Interviewer: The binder covers a patch of short helices and loops on an AraC/XylS-type helix-turn-helix protein from Pedobacter. The target sequence is MSDYLKPNSCTYISPDLELVKRLQQLIESHFRQNHDHEYYAASLHLTLTRLNRITKYYINKTVYEMLQDRIHDEAKLLLSTTTLSSKQIAFELGICDPSYFGKCFRKLEGITPKIFRKNHQNTTI

The starting design, an 86-residue minibinder, is SEEELEERRNQLEIQWLKYELFKAAKKGDKEKVEEIQEKLAKVMLKTKDPEIHYSVLYKKLKRRVSEEAAELFKKIFEKYKAEAEQ

Here is the predicted structure of the unmutated complex.
């Protein structure tokens, strides 16, 4: 099942679980153009501190981590399925600084975007 | 749709302008900071959620730059909001 929702031993659905689902929908709709985790909290009429408490409980991730994971997943998809350059991928993901994209990608994946593409394009043929 | 594409362009432009804003603030370029704040207020008011964008940027300016910069943005945003309502 989705990494954003933990199994829950209780048999009830809380309003906080509904908020997590609404947050996931907001992220899906805005992650390419808005990386500011405070925007998502403000959109749900919550402080970032309170929203992070909720997401940590249900998903074991902060809003920031949820955003970064979604952006990273899309970066991997673009690298493996297109010929877009790192600069073009940064633009598609709303990343103002292409060198920042490369640094963040390496931090999360352990290898550069160039190496990742080489490994995965060779694998998909 | 054309409306959704325009909304996405405006949302993206806000993020690019915010990047340039904090770059100018780091250099101490107060004229550039004010210029970008004016552009931000205008583009935010074209979106479906201008008040959310305003509140987020106001808090960031206060935290990362100064209370003076945040208050300047408040005045600029209120100015363009009032003009758009006329």
């Amino acid at each position: 099942m989705s990494d954003y929702l933990k199994p829950n031993s209780c048999t009830y659905i809380s309003p906080d679980l509904e908020l997590v689902k609404r947050l996931q929908q907001l992220i899906e709709s805005h992650f390419r153009q808005n990386h500011d985790h405070e925007y998502y909290a403000a959109s749900l009429h919550l402080t970032l501190t309170r929203l992070n408490r909720i997401t940590k409980y249900y998903i074991n991730k902060t809003v920031y981590e949820m955003l970064q994971d979604r952006i990273h997943d899309e970066a991997k998809l673009l690298l493996s399925t297109t010929t877009l350059s790192s600069k073009q991928i940064a633009f598609e993901l709303g990343i103002c600084d292409p060198s920042y994209f490369g640094k963040c990608f390496r931090k999360l994946e352990g290898i550069t975007p160039k190496i990742f593409r080489k490994n995965h394009q060779n694998t998909t043929i | 749709s054309e409306e959704e594409l325009e909304e996405r362009r405006n949302q993206l432009e806000i993020q690019w302008l915010k990047y340039e804003l904090f770059k100018a603030a780091k250099k101490g370029d107060k004229e550039k900071v004010e210029e970008i704040q004016e552009k931000l207020a205008k583009v935010m008011l074209k979106t479906k959620d201008p008040e959310i964008h305003y509140s987020v940027l106001y808090k960031k300016l206060k935290r990362r730059v100064s209370e003076e910069a945040a208050e300047l943005f408040k005045k600029i945003f209120e100015k363009y909001k009032a003009e758009a309502e006329q």

How do they meet?

Designer: The binder's helix 1 lies along target Q33, N34 and D36, reaching E92 and C96. Its helix 3 and the preceding loop cover target E38, Y39, A42 and S43. All the structures and binding changes here are a model's predictions, not observations. Each round is compared with the baseline, the best design so far.

Interviewer: Round 1 makes two mutations in the binder, Q11->M in helix 1 and H53->R in helix 3. What happens?

Designer: The variant ranks far lower. Q11 normally rests against target Q33, and H53 against target Y39, but now the model cannot place the binder reliably. Losing an amide or replacing a compact ring with a long, charged chain could each be responsible.

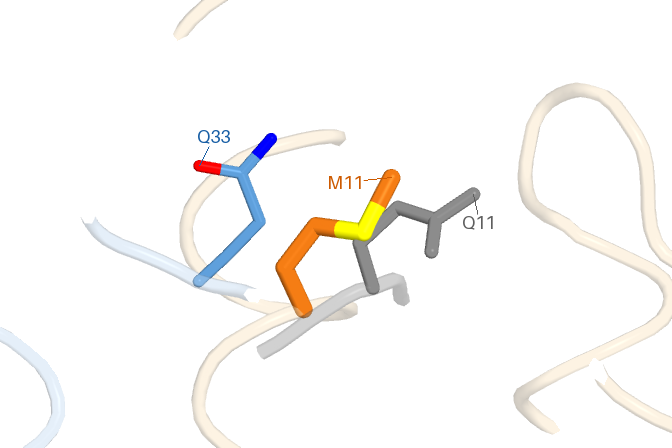
Q11->M beside target Q33, with the old side chain gray, the new one orange and target residues blue. Here and below, any dashes link polar atoms that lie close in one sampled model; the text counts only contacts that most of the models share.

Interviewer: What about I52->H and S55->T, both in helix 3?

Designer: Predicted affinity decreases sharply, and the binding position becomes uncertain. Baseline I52 fits against target Y39, A42 and S43, while S55 only grazes A42. A polar histidine may suit that largely nonpolar patch poorly, though threonine's branching could also strain the helix.

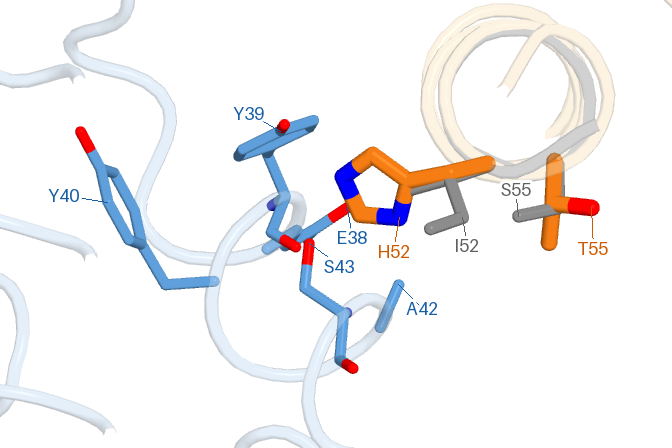
I52->H and S55->T, overlaid on the earlier design's pose, near target Y39, A42 and S43.

Interviewer: Round 3 brings L5->E and E6->R, near the start of helix 1.

Designer: This pair ranks higher and becomes the baseline. Neither position touches the target consistently before or after, so the contacts don't explain the gain.

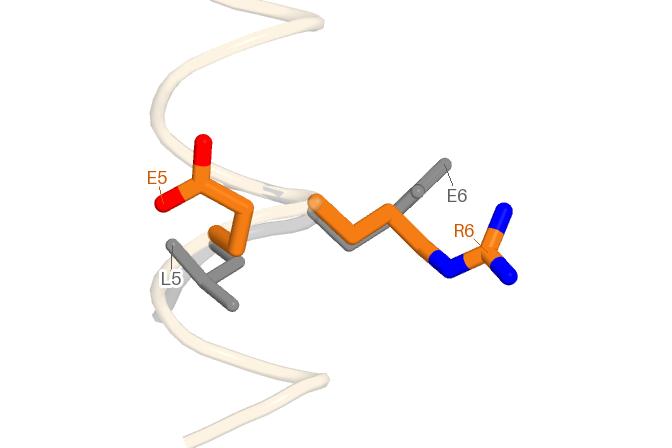
L5->E and E6->R, with no target residue close enough to draw.

Interviewer: And D49->V in the loop, with V56->M in helix 3?

Designer: The calculation strongly disfavors them and finds no dependable arrangement of the complex. D49 hydrogen-bonds to target Y39 and lies against it, and V56 sits against target E38. Valine's side chain cannot make that hydrogen bond, and methionine may need more room than position 56 offers.

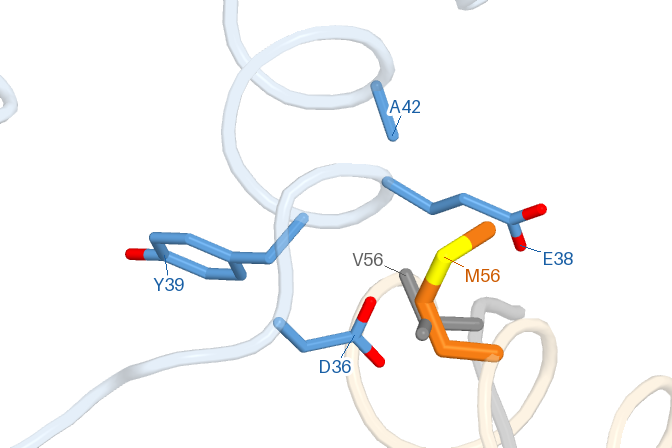
V56->M among target D36, E38, Y39 and A42.

Interviewer: How do R8->M and I52->M fare?

Designer: They rank much worse, with no trustworthy binding position. In the baseline, R8 forms a salt bridge with target E92 and hydrogen-bonds to its backbone, neither of which methionine can reproduce. At 52, a flexible chain replaces the branched one against target Y39, A42 and S43. The two effects can't be separated.

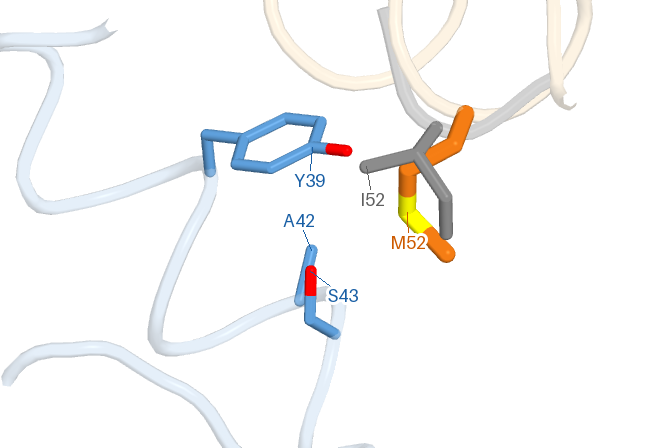
I52->M beside target Y39, A42 and S43.

Interviewer: Round 6 pairs W16->F in helix 1 with H53->M.

Designer: That is expected to be a weaker binder. Tryptophan leans on target C96, which the smaller phenylalanine hardly reaches. M53 still meets target Y39, though without histidine's ring. Binder Q15 gains contact with target H35 and hydrogen bonds to the backbone of H35 and G94, but these apparently don't compensate.

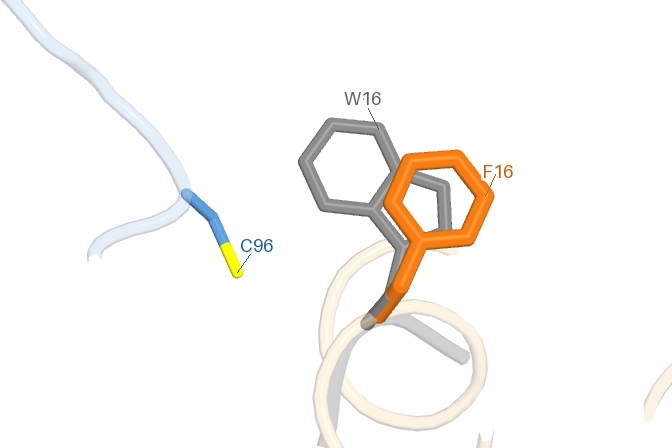
W16->F next to target C96.

Interviewer: What comes of E7->D, L12->Y and W16->Y, all in helix 1?

Designer: Predicted affinity increases, and all three are carried forward. Where L12 touches only target Q33, Y12 spreads across R32, Q33 and G94 and hydrogen-bonds to the backbone of E92. Q15 also makes the H35 and G94 contacts seen in round 6. Position 7 stays off the interface, and Y16 only brushes C96. Tyrosine's broad ring and polar tip make Y12 the likeliest contributor, although it isn't tested alone.

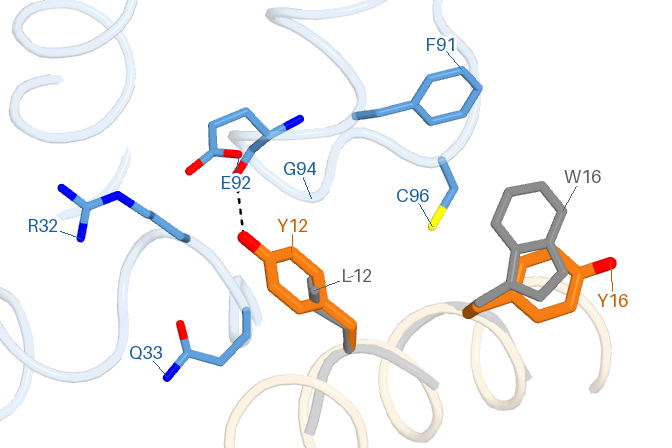
L12->Y and W16->Y with target R32, Q33, E92, G94 and C96.

Interviewer: Round 8 has N10->A in helix 1, K32->R in helix 2 and K48->P in the loop.

Designer: It ranks lower. Binder positions 10 and 32 stay clear of the target, and P48 gives up lysine's faint contact with target H30. Q11 gains a hydrogen bond to H30, but Q15 loses its hold on H35 and G94. Proline restricts the backbone, so it might reshape the loop and shift the binder.

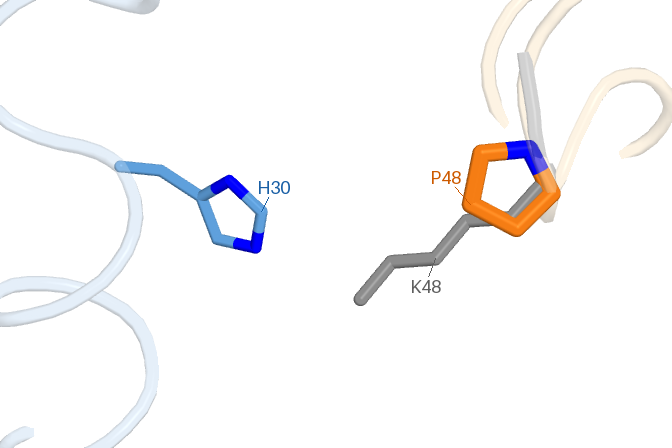
K48->P near target H30.

Interviewer: How about I52->L and K60->N in helix 3?

Designer: The calculation disfavors the pair. L52 touches the same target residues as isoleucine, but N60 trades lysine's salt bridges with target D36 and E38 for a hydrogen bond to D36. Binder R63 also loses its bridge to E38, and D49 leaves Y39, despite new contacts from Q15 and V56. This acidic patch probably prefers a long, positive side chain.

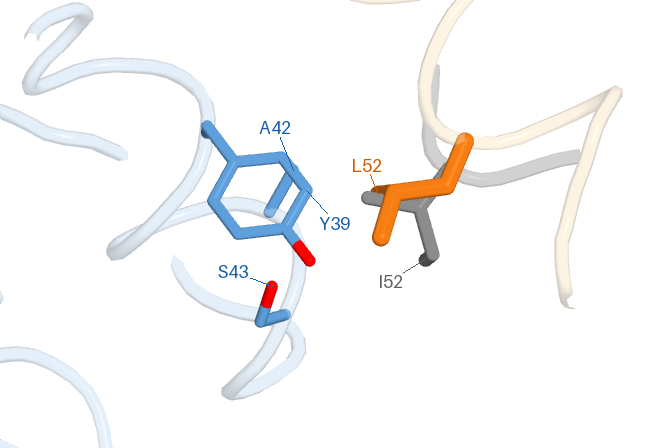
I52->L against target Y39, A42 and S43.

Interviewer: Round 10 tries Y12->T and K18->Y in helix 1.

Designer: Predicted affinity decreases steeply. Threonine scarcely reaches target Q33 and loses the other contacts of Y12. Y18 only skims target D36, where lysine forms a salt bridge, and Q15 lets go of H35 and G94. Losing both a broad contact and a charge pair plausibly explains the drop.

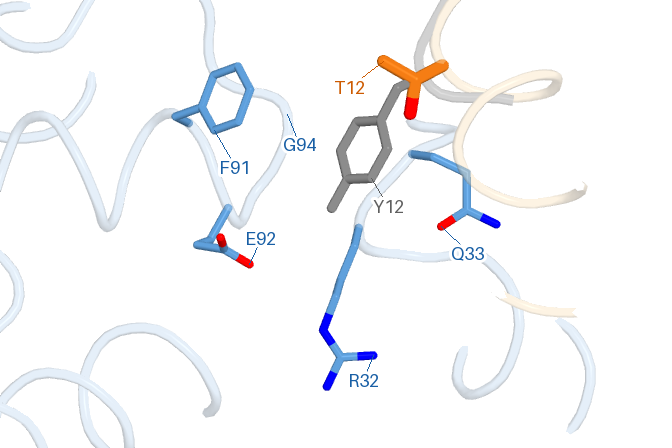
Y12->T with target R32, Q33, E92 and G94.

Interviewer: And Y12->R together with K48->P?

Designer: That variant ranks worse. R12 reaches target F91 and forms a salt bridge with E92, but no longer covers R32, Q33 and G94. Binder R8 ends up near the like-charged target R32, Q15 loses its H35 and G94 contacts, and P48 leaves H30. The new salt bridge seems insufficient, though the proline may share the blame.

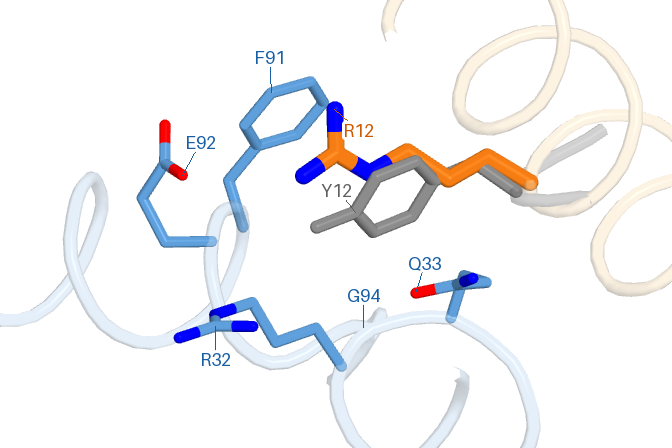
Y12->R near target R32, F91 and E92.

Interviewer: Round 12 combines Y12->F, Y16->R and V56->S.

Designer: It is expected to bind more weakly. F12 still covers target R32, Q33 and G94, but lacks the hydroxyl to bond with the E92 backbone. R16, like tyrosine, just grazes C96. S56 stays against E38 and adds a hydrogen bond to D36, while R8 settles onto Q33. The result suggests that the hydroxyl at 12 helps, without isolating it.

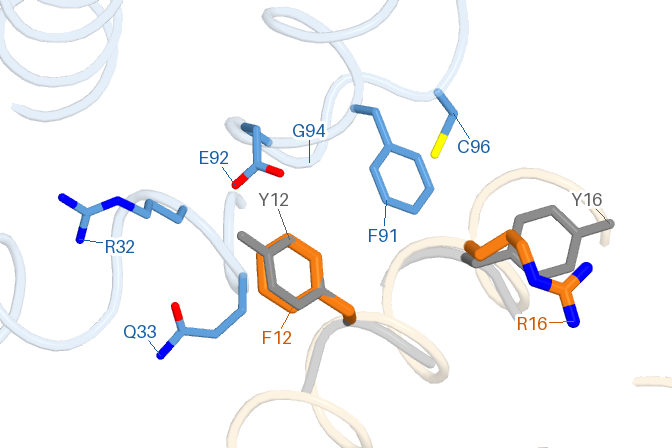
Y12->F and Y16->R with target R32, Q33, E92, G94 and C96.

Interviewer: What do R8->F, Y16->W and Y19->W do along helix 1?

Designer: They rank far lower. F8 lies against target R32 and Q33, where arginine only skims Q33. W16 regains contact with C96, and W19 keeps the one Y19 makes there. However, Y12 shifts toward target F91, losing R32 and its hydrogen bond to E92. The added bulk may push it out of place.

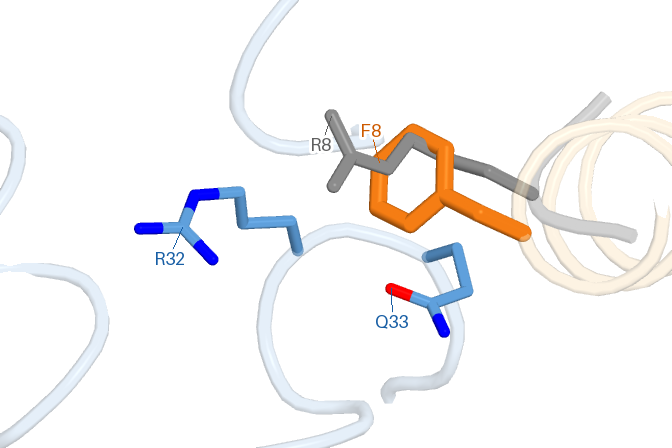
R8->F beside target R32 and Q33.

Interviewer: Round 14 is Y12->Q with R63->Y in helix 3.

Designer: The design is strongly disfavored by the calculation. Of tyrosine's partners, Q12 keeps only target Q33. Y63 has no lasting contact in place of arginine's salt bridge to E38. Q15 again loses H35 and G94, as with threonine or arginine at 12, so a ring there may help seat its neighbor.

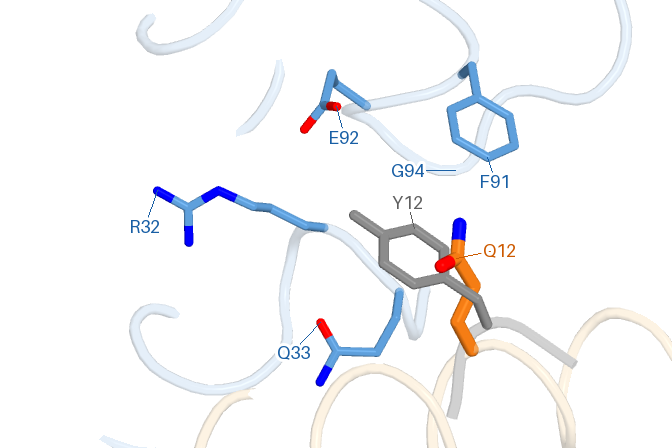
Y12->Q with target R32, Q33, E92 and G94.

Interviewer: What about Q11->L and Q15->N?

Designer: Predicted affinity decreases greatly, and the model settles on no convincing pose. In the baseline, Q11 meets target Q33, while Q15 lies along N34 and H35 and bonds to the backbone of H35 and G94. Asparagine is one carbon shorter and may not reach those partners, and leucine removes the amide at 11.

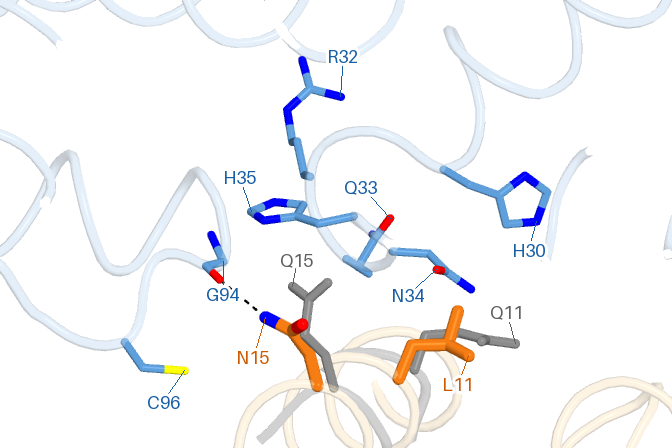
Q11->L and Q15->N near target Q33, N34, H35 and G94.

Interviewer: Round 16 takes Q11->M with H53->L.

Designer: It ranks much worse. M11 touches target N34 as well as Q33, L53 stays on Y39, and Q15 adds contact with Q33 and a bond to the R32 backbone. Yet D49 no longer rests against Y39, and I52 leaves A42. The fit around Y39 may be loosening, though these changes hardly explain so large a drop.

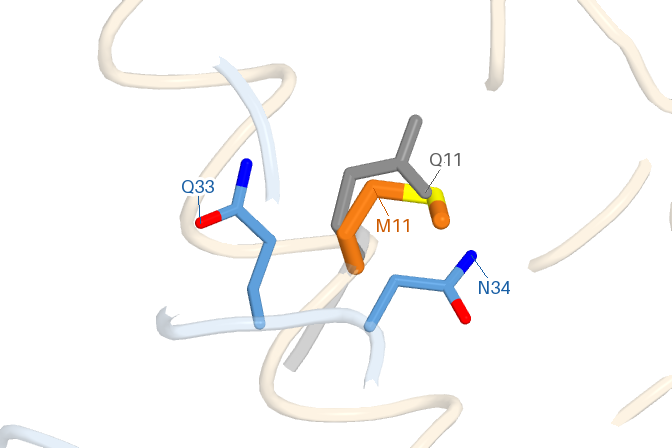
Q11->M beside target Q33 and N34.

Interviewer: And Q11->K with D49->I?

Designer: This is expected to be a far weaker binder, and its placement is unreliable. Lysine puts a charge where glutamine meets target Q33, and isoleucine cannot keep aspartate's hydrogen bond to Y39. As in round 4, a nonpolar residue at 49 accompanies a large loss, but both times another mutation comes with it.

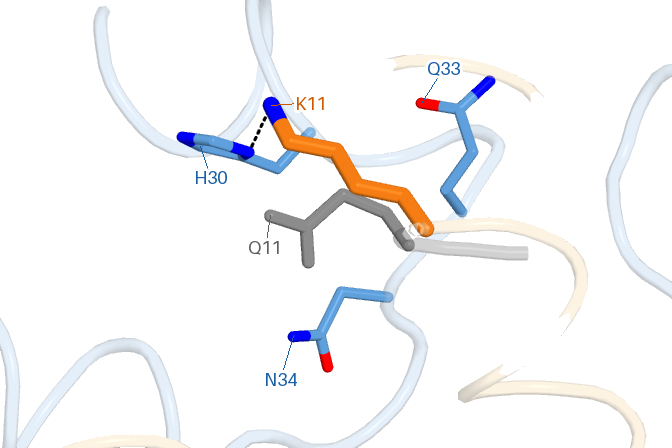
Q11->K near target H30, Q33 and N34.

Interviewer: Round 18 has N10->A in helix 1 and V43->A in helix 2.

Designer: It ranks far higher and becomes the baseline. Neither binder position has a steady target contact before or after, though Q11 gains a hydrogen bond to target N34. Alanine favors helices, so the effect may come through the binder's own shape. The contacts say little more, and N10->A also appears in the lower-ranked round 8, so it guarantees nothing.

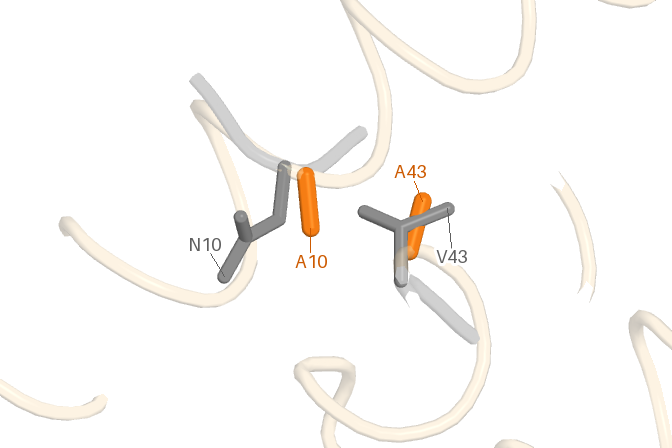
N10->A and V43->A, with no target residue within drawing range.

Interviewer: Which design is best overall?

Designer: The one from round 18, which ranks far better than the start and has a confidently predicted interface. It carries L5->E, E6->R, E7->D, N10->A, L12->Y, W16->Y and V43->A. Its sequence is SEEEERDRRAQYEIQYLKYELFKAAKKGDKEKVEEIQEKLAKAMLKTKDPEIHYSVLYKKLKRRVSEEAAELFKKIFEKYKAEAEQ

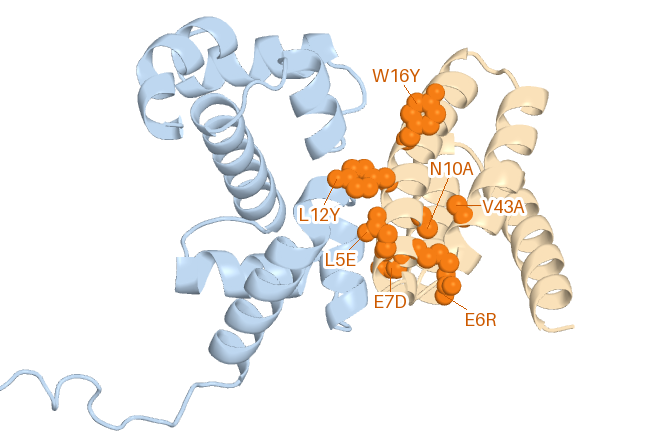
The whole final complex, with the target pale blue, the binder pale orange and side chains that differ from the start as orange spheres.

Interviewer: So what does this target want from a binder?

Designer: On helix 1, the predictions favor tyrosine at 12, with its ring over target R32, Q33 and G94 and a hydrogen bond to the E92 backbone. They favor glutamines at 11 and 15 to hydrogen-bond with the target's loops, and Y19 against C96. The acidic target residues D36 and E38 suit long, positive side chains, supplied by binder K18, K60 and R63. Around target Y39, the preferred set is a hydrogen-bonding D49, a branched, nonpolar I52 and the ring of H53, with a compact V56 against E38.

The predictions argue against replacing the tyrosine at 12 or either glutamine, making 49 nonpolar, removing those positive charges, crowding helix 1 with larger rings or putting proline at 48. Because every round changes several residues, these preferences are inferences. Positions away from the interface also deserve attention, since two of the three predicted gains come entirely from mutations there.